# Side-chain replacements in a minibinder for UPF0147 protein DRN81_01640

The target was UPF0147 protein DRN81_01640, from Thermoproteota.

Target sequence: METEEKFKEELDRARQILIKIIRDTSVPRNIRRAATDALAALNEEKRTPGVRASTAISYLNEIINDINMPFSTRSQILMCIGVLEQVKD

Starting minibinder: SREERIRRLQFLLRLLKDFLGEGAEAAAAVARNGPGDEAAADRLLTEEERRAFEEAYRKFSRVLRELEAQ

The two are predicted to dock like this:
């Protein structure tokens, strides 16, 4: 039985946020790269949802204080981190 | 681990507090100077955004307290 079904809404919402950031060309490349790495971590099928979420959070935490990050992008990343913190092992 | 989650939650709560504080300062600046303060206006949170982040802060504060009590 997949535990992903239990956290499907959270993982899907986080994926949607990350895709939006990746596609937004007004966002600096290093930030879009971190979002890409986070999205890839969420899709790592051989890991549990909790491990996938914590790995994605690690990528986002690395760039959350970047001085070049737009304010609206920071709100999106914080929302994404908050959603992913609900995904527990 | 539990310890890693505690550290992660402490960091998240600090981020949420700082972000909400920045939004509150922007709102105060607009109230004093008017919406012509473009830097402050750009940092305004909608009422819905502010409530969502405040709710997240309360939720994760409870989660952290529960983890620390274990």
């Amino acid at each position: 039985m997949e535990t992903e079904e239990k956290f499907k809404e959270e993982l899907d919402r986080a994926r949607q946020i990350l895709i939006k950031i990746i596609r937004d060309t007004s966002v600096p490349r290093n930030i879009r790269r971190a979002a890409t790495d986070a999205l890839a971590a969420l899709n790592e099928e051989k890991r549990t949802p909790g491990v996938r979420a914590s790995t994605a959070i690690s990528y986002l935490n690395e760039i959350i204080n970047d001085i070049n990050m737009p304010f609206s992008t920071r709100s999106q990343i914080l929302m994404c981190i908050g959603v992913l913190e609900q995904v527990k092992d | 681990s539990r310890e890693e989650r505690i550290r992660r939650l402490q960091f998240l709560l600090r981020l949420l507090k700082d972000f909400l504080g920045e939004g509150a300062e922007a709102a105060a600046a607009v109230a004093r100077n008017g919406p012509g303060d473009e830097a402050a206006a750009d940092r305004l949170l909608t009422e819905e955004e502010r409530r969502a982040f405040e709710e997240a802060y309360r939720k994760f504060s409870r989660v952290l307290r529960e983890l620390e009590a274990q």

Every structure and change in binding described here was predicted by a computational model, and none was measured.

## Round 1: R to Y at position 8

With R to Y at position 8, the binder ranked far lower than the starting design. R8, on its first helix, had rested against target I57 and E85 and formed a salt bridge with E85. The tyrosine variant could not be placed reliably on the target, perhaps because a neutral ring cannot preserve that charge pairing.

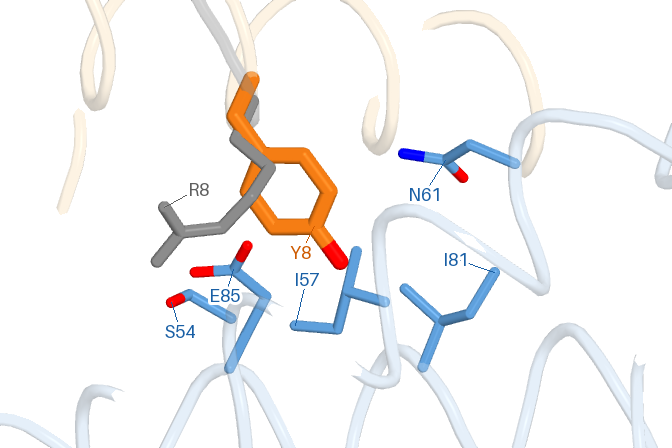
R to Y at position 8, overlaid on the earlier pose, with the old side chain in gray, the new one in orange and target residues including I57 and E85 in blue. Throughout, dashed lines are the polar contacts of just the one model drawn; only those that persist from model to model count as bonds in the text.

## Round 2: L to K at position 9

The replacement L to K at position 9 underperformed in silico. The leucine, also on the first helix, had lain against target E85. Lysine might seem a natural partner for a glutamate, but the variant had no dependable binding pose, suggesting that the nonpolar contact mattered more than an added charge.

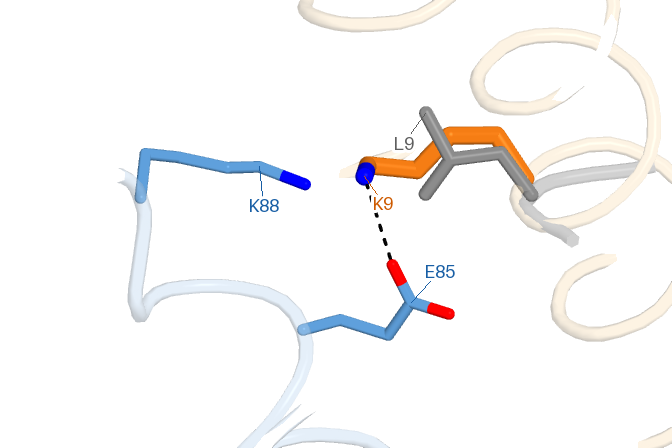
L to K at position 9, with target E85 and K88.

## Round 3: R to Y at position 43

R to Y at position 43 was expected to give a much weaker binder. On the binder's second helix, R43 had touched target F71 while sitting near another positive charge, target R74. Tyrosine could in principle relieve that repulsion and pair with the neighboring ring, yet no convincing complex emerged.

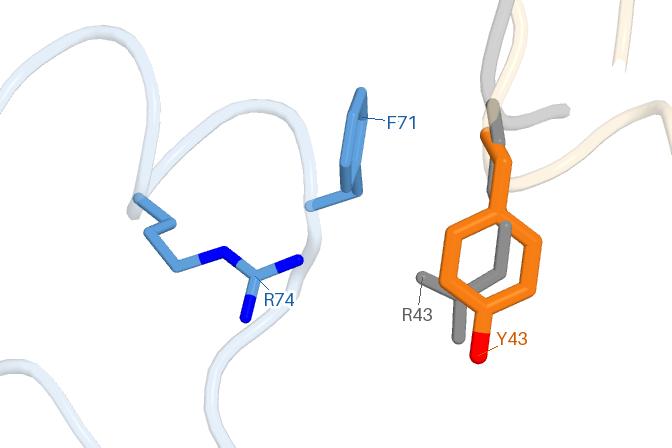
R to Y at position 43, beside target F71 and R74.

## Round 4: F to E at position 19

A variant with F to E at position 19 ranked far lower. From the first helix, F19 had nestled among target F71, R74, S75 and L78. With glutamate, the binder's placement became uncertain. Trading a ring for a negative charge was probably costly in this partly hydrophobic patch, even with an arginine nearby.

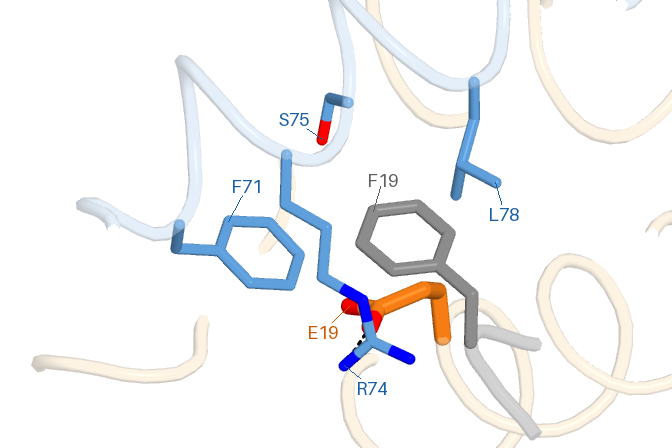
F to E at position 19, among target F71, R74, S75 and L78.

## Round 5: F to K at position 60

F to K at position 60 underperformed the working design in silico. The phenylalanine, on the third helix, had covered target G82, E85 and Q86. Lysine stayed against G82 and E85, adding a hydrogen bond to the G82 backbone and a salt bridge to E85.

Meanwhile, binder R5 lost its hydrogen bond to the E85 backbone, and binder R8 left E85 to form hydrogen bonds with target S58 and the backbone of S54. The lysine may have competed for a glutamate that already had partners.

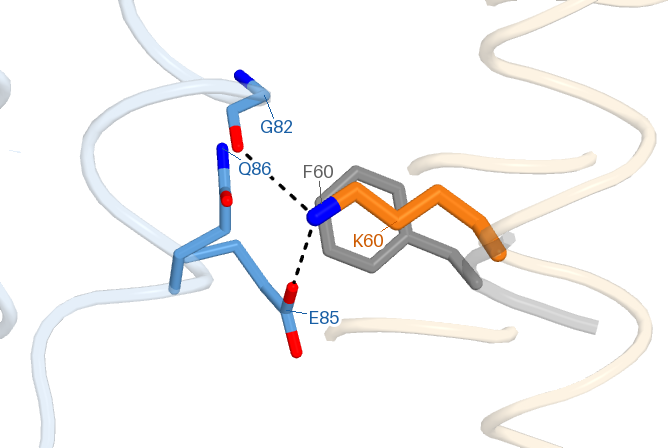
F to K at position 60, with target G82, E85 and Q86.

## Round 6: R to F at position 43

The design carrying R to F at position 43 ranked far lower. Where arginine had leaned on target F71, there was no longer a trustworthy pose to inspect. Since phenylalanine fared like tyrosine, the hydroxyl was unlikely to have been the problem in round 3.

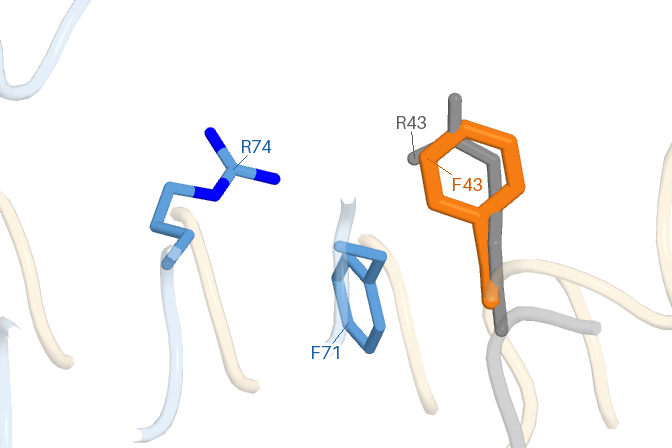
R to F at position 43, near target F71 and R74.

## Round 7: E to V at position 38

E to V at position 38 left the ranking essentially unchanged and was not kept. Neither side chain at this second-helix site made lasting contact with the target. Binder F60 lost touch with target Q86, at no apparent cost.

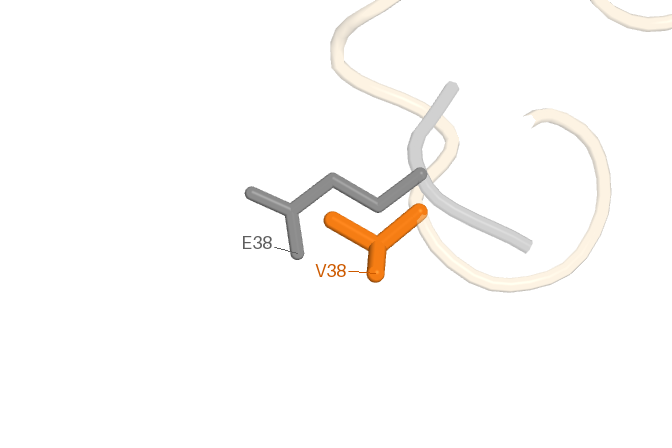
E to V at position 38, with no target residue close enough to show.

## Round 8: F to Y at position 53

With F to Y at position 53, the design was expected to be a far weaker binder. F53, on the third helix, had pressed against target S75, L78 and M79. Adding just a hydroxyl left the binding mode unresolved, which suggested little tolerance there for extra length or polarity.

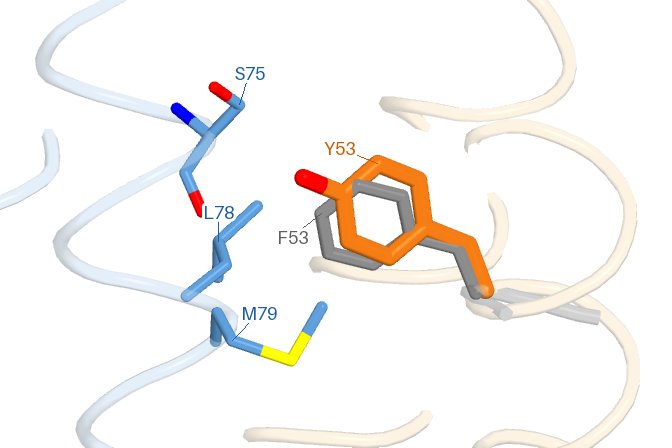
F to Y at position 53, overlaid on the earlier pose, with target S75, L78 and M79.

## Round 9: R to V at position 8

R to V at position 8 underperformed by a wide margin in silico. Short, uncharged valine could not reproduce the salt bridge to target E85, and no reliable complex was predicted. Together with the tyrosine result, this pointed to a need for arginine's charge, its reach across target I57 and E85, or both.

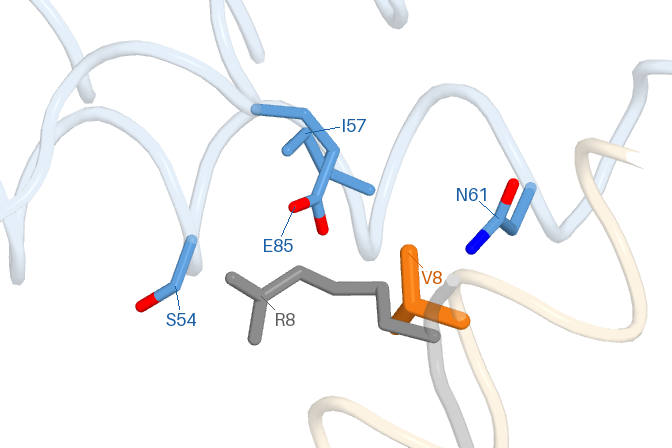
R to V at position 8, with target S54, I57, N61 and E85.

## Round 10: F to L at position 53

F to L at position 53 ranked far higher, and this variant took over from the start as the working design. Leucine retained the contacts with target L78 and M79 but gave up the one with S75, which gained a hydrogen bond from binder E49. Binder R43 also no longer sat close to the like charge of target R74. A smaller hydrophobic side chain may have let the surfaces settle together better than either aromatic ring did.

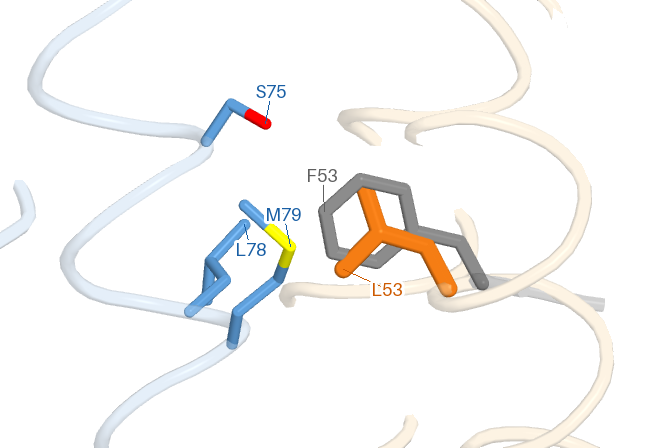
F to L at position 53, beside target S75, L78 and M79.

## Round 11: D to S at position 42

D to S at position 42 ranked about level with the new working design, so aspartate stayed. Both residues only grazed target F71 from the second helix, which probably explained why removing the charge mattered so little.

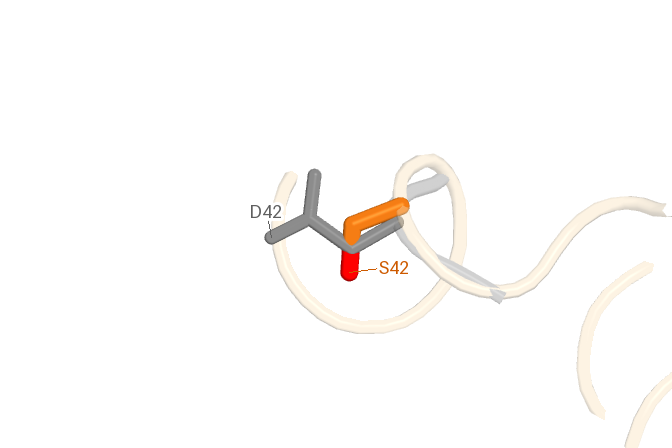
D to S at position 42, with no target residue near enough to be drawn.

## Round 12: R to I at position 43

A much weaker binder was expected from R to I at position 43. Arginine had still been in contact with target F71, whereas the isoleucine variant could not be positioned with confidence. Neither rings nor a branched hydrophobic chain had substituted for R43, and its modest contact did not explain such sensitivity.

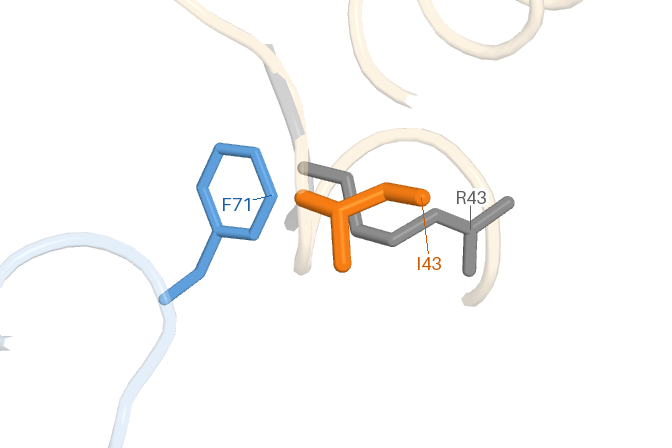
R to I at position 43, overlaid on the earlier pose next to target F71.

## Round 13: F to L at position 19

In silico, F to L at position 19 underperformed heavily. The phenylalanine had met target F71, R74, S75 and L78, but leucine yielded no credible pose. Hydrophobicity alone was apparently insufficient, and the ring's flat shape may have been what both leucine and glutamate lacked.

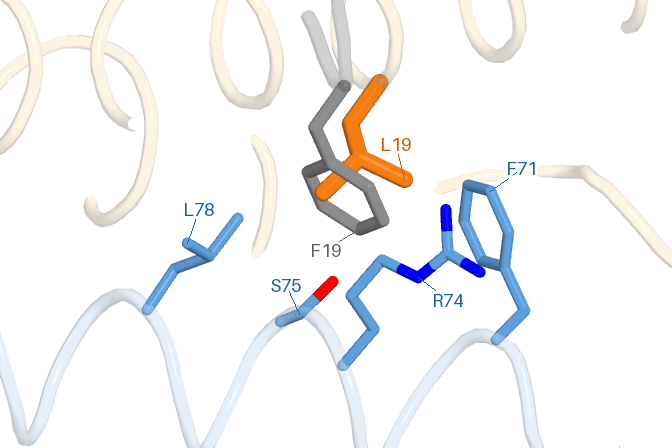
F to L at position 19, with target F71, R74, S75 and L78.

## Round 14: L to N at position 15

L to N at position 15 outperformed the working design in silico and was carried forward alongside L53. The first-helix leucine had touched target I64 and L78. Asparagine stayed against I64 and added a hydrogen bond to target N65, while binder L16 picked up the contact with L78. The gain plausibly came from giving the target's loop a polar partner while sacrificing little packing.

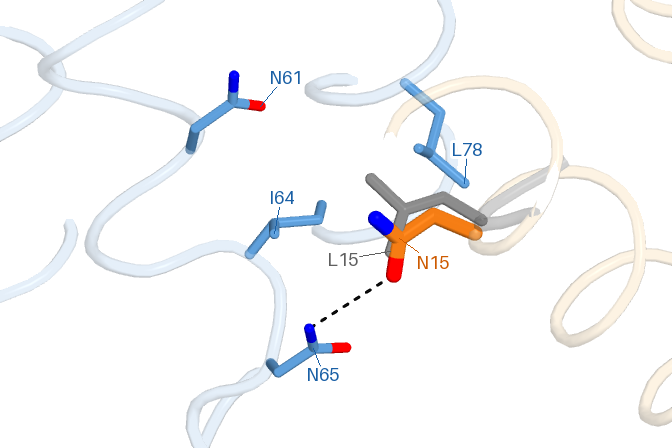
L to N at position 15, among target N61, I64, N65 and L78.

## Round 15: E to R at position 66

E to R at position 66 made no appreciable difference to the ranking and was set aside. This third-helix position had no consistent contact with the target, whichever charge it carried.

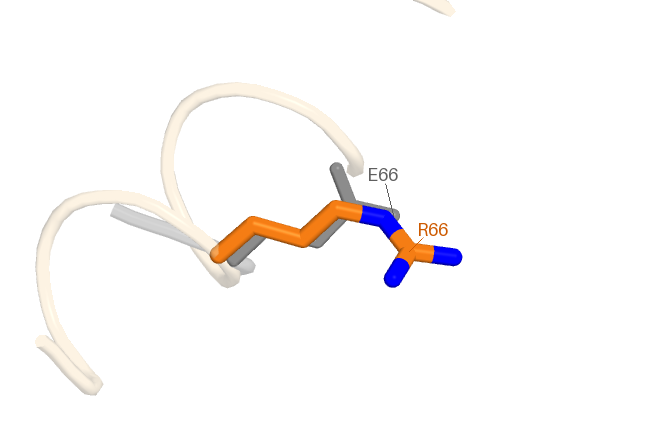
E to R at position 66, with no target residue in drawing range.

## Round 16: A to R at position 41

With A to R at position 41, predicted binding was about the same, and the working design kept alanine. Neither the small side chain nor the much longer one engaged the target steadily from this spot on the second helix.

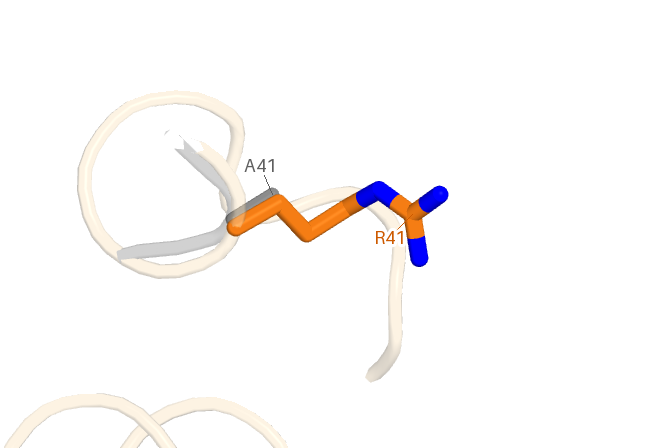
A to R at position 41, with no target residue close enough to appear.

## Round 17: N to W at position 15

N to W at position 15 ranked far lower. Asparagine had fitted against target I64 and hydrogen-bonded to N65, while tryptophan left the complex poorly defined. Its double ring was probably too bulky for a site that had accepted both leucine and asparagine.

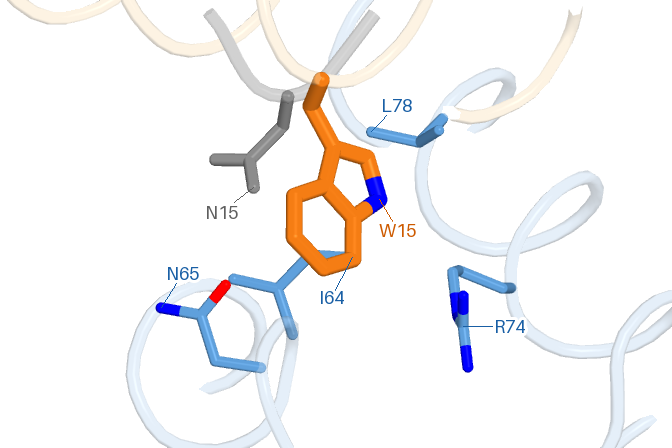
N to W at position 15, with target I64, N65, R74 and L78.

## Round 18: F to H at position 19

F to H at position 19 was expected to make a stronger binder, and it was kept. Histidine preserved the contacts with target F71, R74, S75 and L78 and formed a hydrogen bond to S75, as binder E49 lost its own. Unlike glutamate or leucine, it offered a flat ring with a polar edge, which seemed to suit this mixed surface.

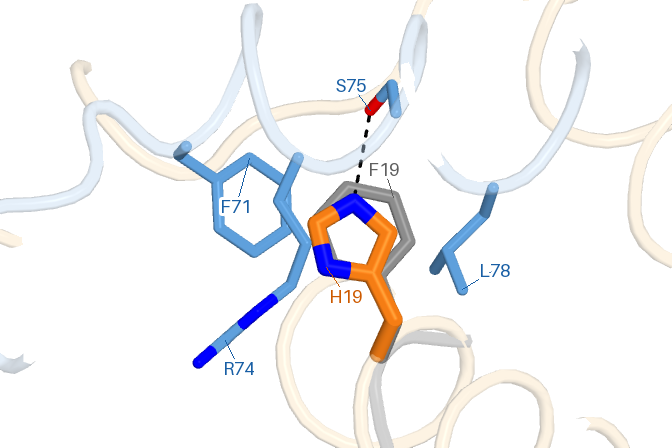
F to H at position 19, beside target F71, R74, S75 and L78.

## What the predictions favored

The best design combined F to L at position 53, L to N at position 15 and F to H at position 19, and ranked far higher than the start.

Final sequence: SREERIRRLQFLLRNLKDHLGEGAEAAAAVARNGPGDEAAADRLLTEEERRALEEAYRKFSRVLRELEAQ

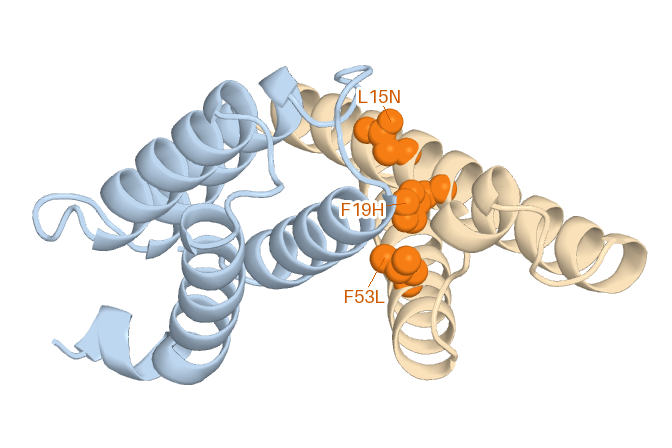
The whole final complex, with the target in pale blue, the binder in pale orange and the replaced side chains N15, H19 and L53 as orange spheres.

The binder's first helix carried much of the confidently predicted interface. Around target E85, binder R5 and R8 supplied salt bridges, and the predictions favored keeping R8 and the nonpolar L9 and F60. Elsewhere they preferred a compact hydrogen-bonding residue at position 15 for target I64 and N65, a polar ring at 19 for the patch around target S75, and a moderately sized aliphatic chain at 53 against target L78 and M79. Beside target F71, arginine was the best residue tried at 43. Binder F11, L12, L16, E22, L45 and K59 also made contacts but, like R5, were never varied.

The predictions argued against more lysines around target E85, bulky rings at binder positions 15 and 53, removing the ring at 19, and giving up arginine at 8 or 43. Replacements at 38, 41, 42 and 66, which had little or no contact with the target, offered no clear benefit.